# Side-chain swaps in an antibody against the cyclin-dependent kinases regulatory subunit

The target is the eukaryotic cyclin-dependent kinases regulatory subunit: MSQQIIYSDKYSDDEFEYRHVILPKQLAKKLPARLLTETEWRALGVQQSPGWEHYERHDPEPHILLFRRALDHPYATKPPQKGTVAH

The starting antibody Fv, with heavy (H:) and light (L:) chains each numbered sequentially: VH: QVQLQESGAGLVKPSETLSLTCGVAGGSIILKILSWIRQPPGKGLEWIGEILSAVFTTYNPSLKSRVTISVDTSKSQFSLKLSSVTAADTAVYYCARFDPTIFPEDYKFYWGQGTLVTVSS VL: DIQMTQSPSILSASVGDRVTITCRASQSIGKDLAWYQQKPGKAPTLVIYDASNLYSGVPSRFSGTESGTEFTLTISSLQPDDFATYYCQQDTTSTDTFGQGTKLEIK

Predicted complex (target, then binder):
């Protein structure tokens, strides 16, 4: 039985839309301590439309990948803005 | 079930490159941790390195300058190359496979039977 | 790098004995420690994963415990099949490291 990759809902600010993706912990602990390229995170089985970038690491929780995409990107969906807190 | 088999030359001359291939039967190598471990005769186990999803490599720092691990997904194989060998590289070489996406209660660790590689001196 | 110091290097014991083998990590590794058994001419086989969990098919006389950076493999009543070499292995984040091994011999 395989653990699932979990995709969060999206939110935005004035420039970007954001989401996070949760990996199985055993998969994640083998990742380098750096941002991943699109080729790299797609190789881990992450499936999302073009234009997303892995933009920040949260070292206490390396299994959570933080993604953003510019709102002017052709694939941007313009989700509801987060009312108070920015990344 | 899943079976691993090491293959390659059992005798390598000093200064040349040791080259081994691990064939994986009965299971996927996609989204797997594929590893090489060695054991010199009469000595302990030494982790050489591993590759995840054909993309993410990590090597033992003491061997890093001489080691390459690669994957051929179309043949269900992964390989070890160790350059500039000496007599100290004589060992039994094992390949191994682990699925990091599976729940802990279902863990399966697969090892090859090992193959002796002798570096003539 | 994380060093794994395993003790003793050689342990002589009799069938029926309770034996313990210890690994100490040079820094915190949480529960990312496995115990392997190896018999001559064979590949290692997993005994304990995540410090204390018994691998499928391993007899219940085997157990693992942890306290801080010290990890212990215990065999509660030694059987003839248990004479082998035992290795601990850490697998936290960057590199794997094996202890040097404990050869468990018949007294």
């Amino acid at each position: 039985m395989s653990q699932q990759i979990i995709y969060s809902d999206k939110y935005s600010d004035d420039e970007f839309e954001y989401r996070h993706v949760i990996l199985p912990k055993q998969l994640a602990k083998k990742l380098p301590a750096r941002l991943l390229t699109e080729t790299e995170w797609r190789a881990l089985g992450v499936q999302q439309s073009p234009g997303w970038e892995h933009y920040e690491r949260h070292d206490p929780e390396p299994h959570i990948l933080l993604f953003r995409r510019a709102l002017d990107h052709p694939y941007a969906t313009k989700p509801p803005q987060k009312g108070t807190v920015a990344h | 079930q899943v079976q691993l088999q090491e293959s390659g030359a059992g005798l390598v001359k000093p200064s040349e490159t040791l080259s081994l291939t691990c064939g994986v039967a009965g299971g996927s190598i996609i989204l797997k941790i594929l590893s090489w471990i060695r054991q010199p005769p009469g000595k302990g186990l030494e982790w050489i390195g591993e590759i995840l999803s054909a993309v993410f490599t990590t090597y033992n720092p003491s061997l890093k300058s001489r080691v390459t691990i690669s994957v051929d997904t179309s043949k269900s194989q992964f390989s070890l190359k160790l350059s500039s060998v000496t007599a100290a590289d004589t060992a039994v070489y094992y390949c191994a496979r682990f699925d990091p996406t599976i729940f802990p209660e279902d863990y399966k660790f697969y090892w090859g039977q090992g193959t002796l590689v002798t570096v003539s001196s | 790098d994380i060093q794994m110091t395993q003790s003793p290097s050689i342990l002589s014991a009799s069938v029926g004995d309770r034996v313990t083998i210890t690994c100490r990590a040079s820094q915190s590794i949480g529960k990312d420690l496995a115990w392997y058994q190896q018999k001559p001419g064979k590949a290692p086989t997993l005994v304990i994963y995540d410090a204390s969990n018994l691998y499928s098919g391993v007899p219940s006389r085997f157990s693992g415990t942890e306290s801080g950076t010290e990890f212990t493999l215990t065999i509660s009543s030694l059987q003839p099949d248990d004479f082998a070499t035992y290795y601990c292995q850490q697998d936290t984040t960057s590199t794997d490291t094996f202890g040097q091994g404990t050869k468990l011999e018949i007294k």

All structures and binding effects here are a prediction model's presumably reasonable guesses, not measurements.

## H:I33Q + H:F103L

This mutant is predicted to be tolerated but no better, so the starting design stays. H:I33 rests against target K30, which glutamine only grazes. Leucine at H:103 loses target S2 but keeps the contacts with M1 and Q3, including a backbone hydrogen bond to M1 that needs no aromatic ring.

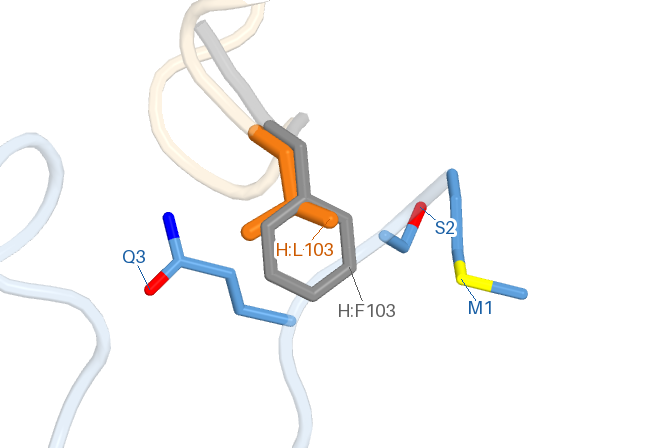
H:F103L beside target M1, S2 and Q3, with the old side chain gray, the new one orange and target residues blue. The close-ups each come from a single predicted structure, whose polar contacts are dashed; some don't hold up in repeat predictions, and the text doesn't count them.

## H:V55N + H:F56R

Predicted affinity is far lower than for the starting design. H:V55 originally meets target E40 and A43, while H:F56 lies against target L31, P32, L36, E40 and L44. The mutant cannot be placed reliably, so its contacts are unknown. Polar and charged replacements probably suit this largely hydrophobic patch poorly, even with E40 available to pair with arginine.

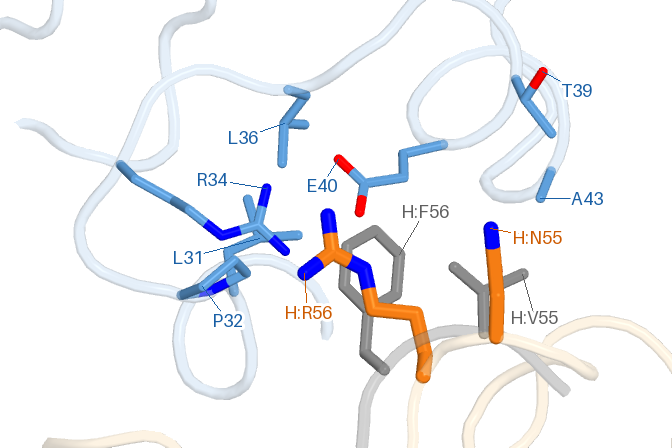
H:V55N + H:F56R near target L31, P32, L36, E40 and A43.

## H:V55H + H:I102F

This pair outperforms the starting design in silico and becomes the best design so far. H:I102 offers a backbone hydrogen bond to target Q3, whereas phenylalanine nestles among target Q3, Q4, I5, I6, I22, L23 and P24. H:L31 also gains target Q4, I5 and L27. Histidine at H:55 keeps target A43 but loses E40.

Burying the phenylalanine ring plausibly outweighs the backbone hydrogen bonds lost at H:101 to H:103, although the two swaps are not tested separately.

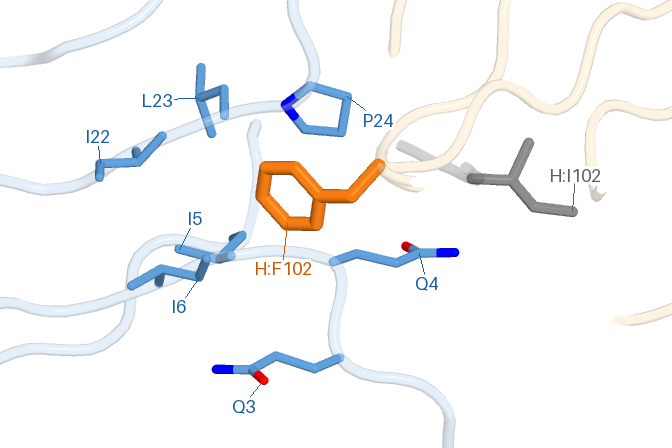
H:I102F among target Q3 to I6 and I22 to P24, with the old binder laid onto the new pose.

## H:I33D + H:L52Q

These swaps are predicted to be severely damaging. In the best design so far, H:I33 contacts target L27 and K30, and H:L52 lightly brushes target L27, K30, L31 and L44. No dependable complex emerges for the mutant. Aspartate could in principle pair with K30, but stripping water from two polar groups beside these leucines may cost too much.

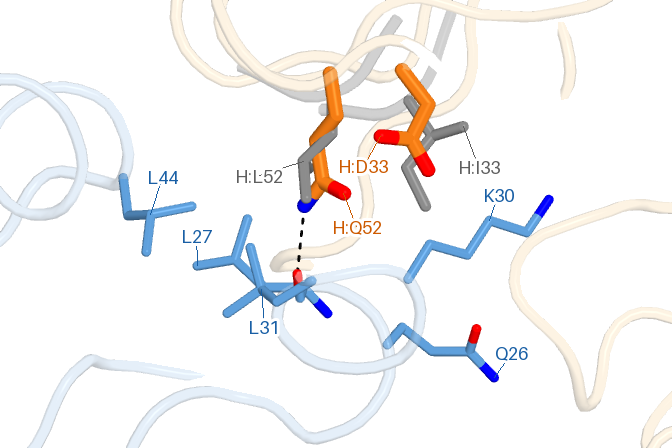
H:I33D + H:L52Q near target L27, K30, L31 and L44.

## H:P100M + H:F102E

The mutant underperforms the best design so far by a wide margin in silico. Methionine keeps proline's contact with target L27 and adds Q26, but glutamate retains only target Q4 from the phenylalanine's broad footprint. A charge at this mostly nonpolar site is a likely cause, though losing proline may also loosen the loop.

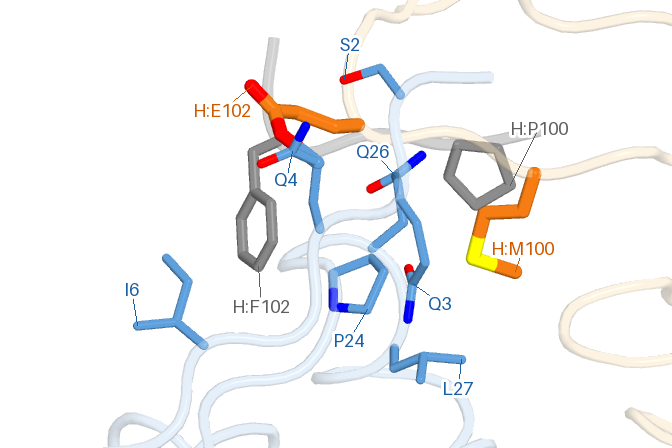
H:P100M + H:F102E beside target Q3, Q4, I6, P24, Q26 and L27.

## H:I33V

Predicted affinity falls sharply, so isoleucine stays. Valine, one carbon smaller, still reaches target K30 but no longer L27. H:L31 also loses target Q4, I5 and L27, while H:T101 regains its backbone hydrogen bond to target Q3. In this sequence background, the small trim seems to shift the interface back toward its starting arrangement.

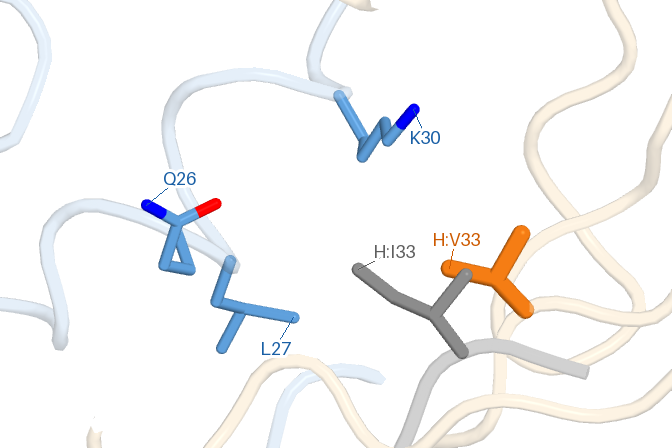
H:I33V beside target Q26, L27 and K30.

## H:L31V + H:S53L

This combination is predicted to be highly damaging. H:L31 spans target Q4, I5, L27 and L44, while H:S53 touches L44 and hydrogen-bonds to the backbone of target A43. The mutant's placement is too uncertain to read contacts from. Valine has less reach, and leucine replaces a small hydroxyl-bearing side chain with bulk, so either could be responsible.

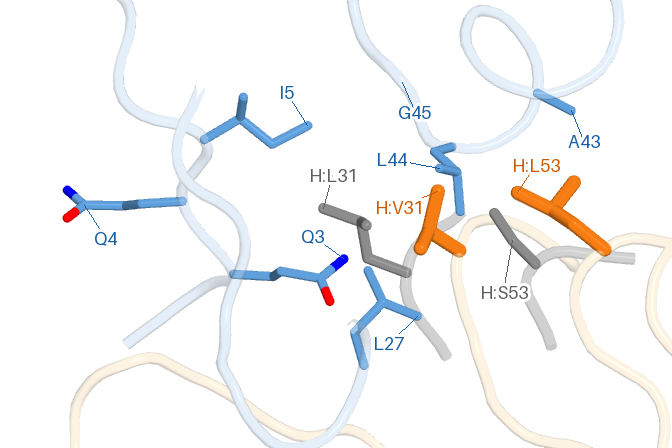
H:L31V + H:S53L near target Q4, I5, L27, A43 and L44.

## H:I30S + L:T92Y

In silico, this mutant falls far behind the best design so far. H:I30 only skims target Q4, A43, L44 and G45, and serine makes no lasting contact. Neither does threonine or tyrosine at L:92. These direct contacts hardly explain so large a drop, but H:L31 again loses target Q4, I5 and L27, suggesting that H:I30 may help position its neighbor.

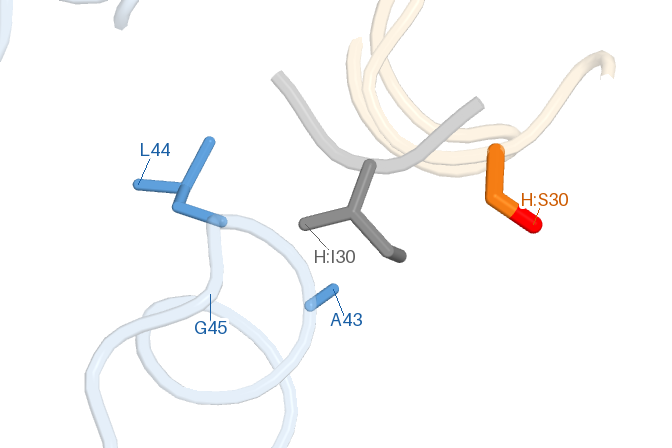
H:I30S near target A43, L44 and G45.

## H:F98W + H:F102I

Predicted affinity is much lower with these swaps. H:F98 sits against target Q26, whereas the larger tryptophan only grazes Q26 and K30. Isoleucine at H:102 exchanges the ring's extensive packing for contact with target M1 and a backbone hydrogen bond to Q3. Neighboring backbone hydrogen bonds return as H:L31 loses target Q4, I5 and L27, apparently a poor trade.

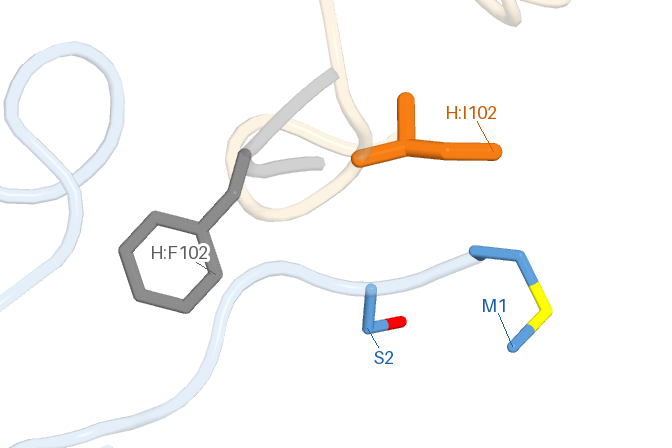
H:F102I near target M1 and S2, with the old binder laid onto the new pose.

## H:I30S + H:F102I

The pair strongly underperforms in silico. Serine gives up the light contacts of H:I30, and isoleucine at H:102 again meets only target M1 and Q3. H:L31 loses the same partners as before. Each swap has already appeared in another mutant with much lower predicted affinity, but neither appears alone, so the blame cannot be divided.

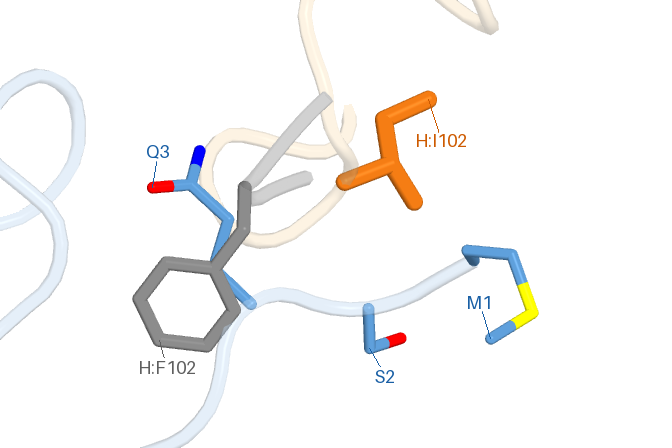
H:F102I near target M1, S2 and Q3, with the old binder laid onto the new pose.

## H:F56K + H:F98Q

The prediction for this mutant is severe damage to binding. It removes the H:F56 ring from target L31, P32, E40 and L44, and the H:F98 ring from target Q26, leaving no trustworthy model of the complex. As with arginine earlier, a positive charge at H:56 probably cannot replace hydrophobic packing, though the second swap may contribute.

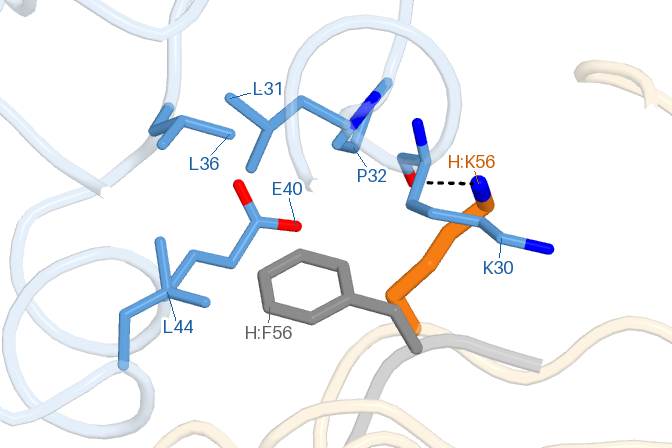
H:F56K near target L31, P32, L36, E40 and L44.

## H:T101S

This swap is predicted to be advantageous, and it joins H:V55H + H:I102F in the best design so far. Threonine and serine both make only glancing contact with target P24, so local contacts do not explain the gain. Elsewhere, H:L52 settles against target K30 and L44. Removing a methyl group may let the binder seat more closely.

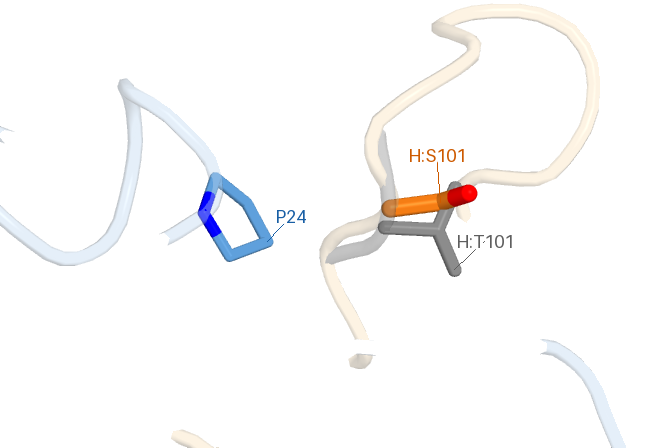
H:T101S beside target P24.

## H:I33L

Predicted affinity is essentially unchanged, and the swap is not carried forward. Leucine keeps target K30 but loses L27, while H:F56 picks up target L36. Contact between H:33 and target L27 therefore seems dispensable in this background.

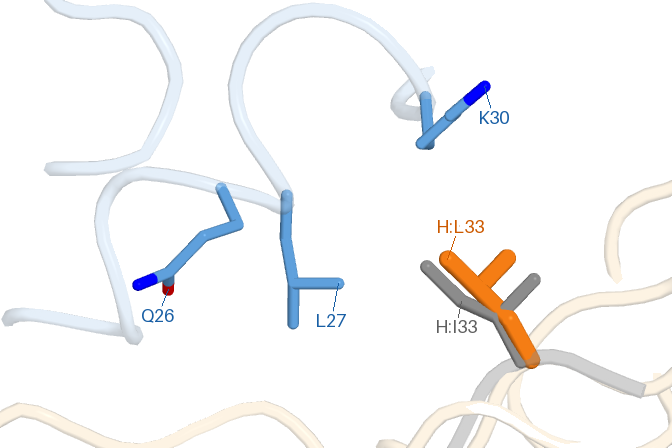
H:I33L beside target Q26, L27 and K30.

## H:I33V + H:H55V

This mutant outperforms the best design so far in silico and replaces it. H:V33 keeps target K30 and loses L27, while the restored H:V55 touches target A43 as histidine does. H:F56 gains target L36 and H:Y107 gains a hydrogen bond to target Q26, although L:D96 loses its salt bridge to target K30.

H:I33V alone is predicted to be very damaging in the earlier background. It now has both H:S101 and H:V55 for company, and either may change its effect.

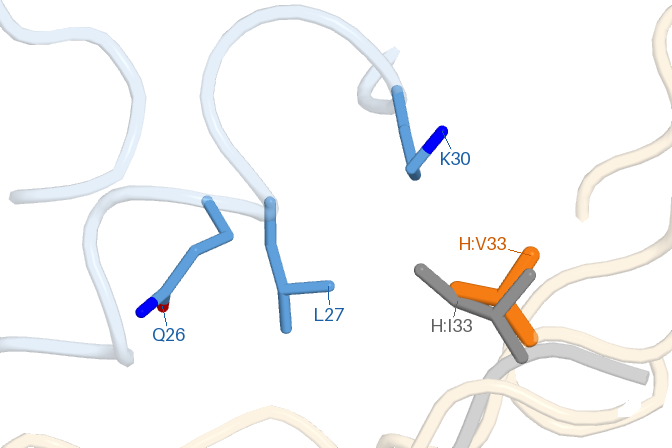
H:I33V near target Q26, L27 and K30.

## H:F56M

Predicted affinity is far lower, so phenylalanine stays. Methionine preserves contact with target P32, E40 and L44 but loses L36. A new backbone hydrogen bond from L:S94 to target K29 and the restored salt bridge from L:D96 to target K30 do not compensate. Hydrophobicity alone seems insufficient here: a broad, rigid ring probably fills the site better than a flexible chain.

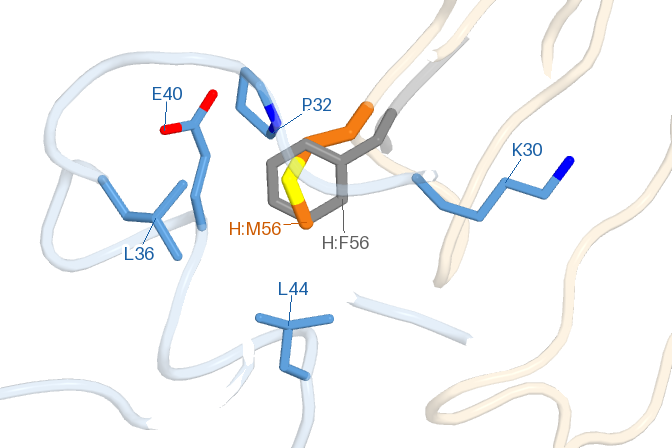
H:F56M near target P32, L36, E40 and L44.

## The resulting design

The best design overall carries H:I33V + H:T101S + H:I102F and has far higher predicted affinity than the start: VH: QVQLQESGAGLVKPSETLSLTCGVAGGSIILKVLSWIRQPPGKGLEWIGEILSAVFTTYNPSLKSRVTISVDTSKSQFSLKLSSVTAADTAVYYCARFDPSFFPEDYKFYWGQGTLVTVSS VL: DIQMTQSPSILSASVGDRVTITCRASQSIGKDLAWYQQKPGKAPTLVIYDASNLYSGVPSRFSGTESGTEFTLTISSLQPDDFATYYCQQDTTSTDTFGQGTKLEIK

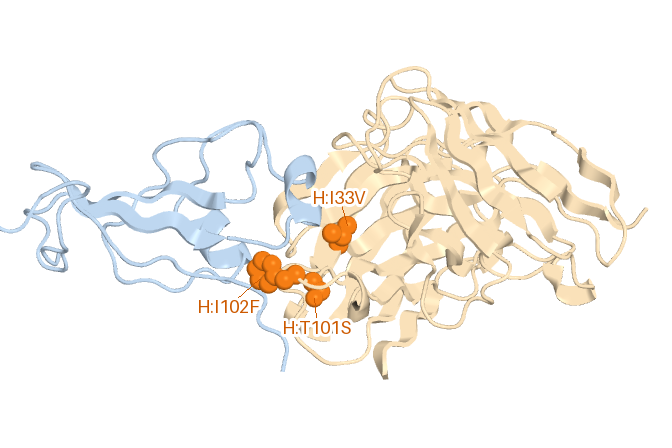
The whole final complex, with the target pale blue, the binder pale orange and side chains that differ from the start as orange spheres.

## What this target wants from a binder

The predictions favor two aromatic anchors. H:F102 lies between the target stretches Q3 to I6 and I22 to P24, and H:F56 covers target P32, L36, E40 and L44. A single swap supports the ring at H:56, while the case for H:102 rests on consistent results from paired swaps.

Aliphatic side chains fill out the modelled interface. H:I30, H:L31 and H:L52 gather around target L44, with H:L31 also reaching target Q4, I5, L23 and L27. Serine is favored over threonine at H:101, and the best aliphatic size at H:33 depends on the surrounding sequence.

Polar contacts complete the fit. The acidic H:E50 and L:D91 pair with target K30, L:D32 pairs with target K29, and H:Y107 hydrogen-bonds to target Q26, although none of these binder positions is varied.

The predictions argue against charges at either anchor, polar replacements across the hydrophobic patches, and changes that pull H:L31 from its partners. Extra hydrogen bonds or salt bridges do not appear to make up for lost anchor packing.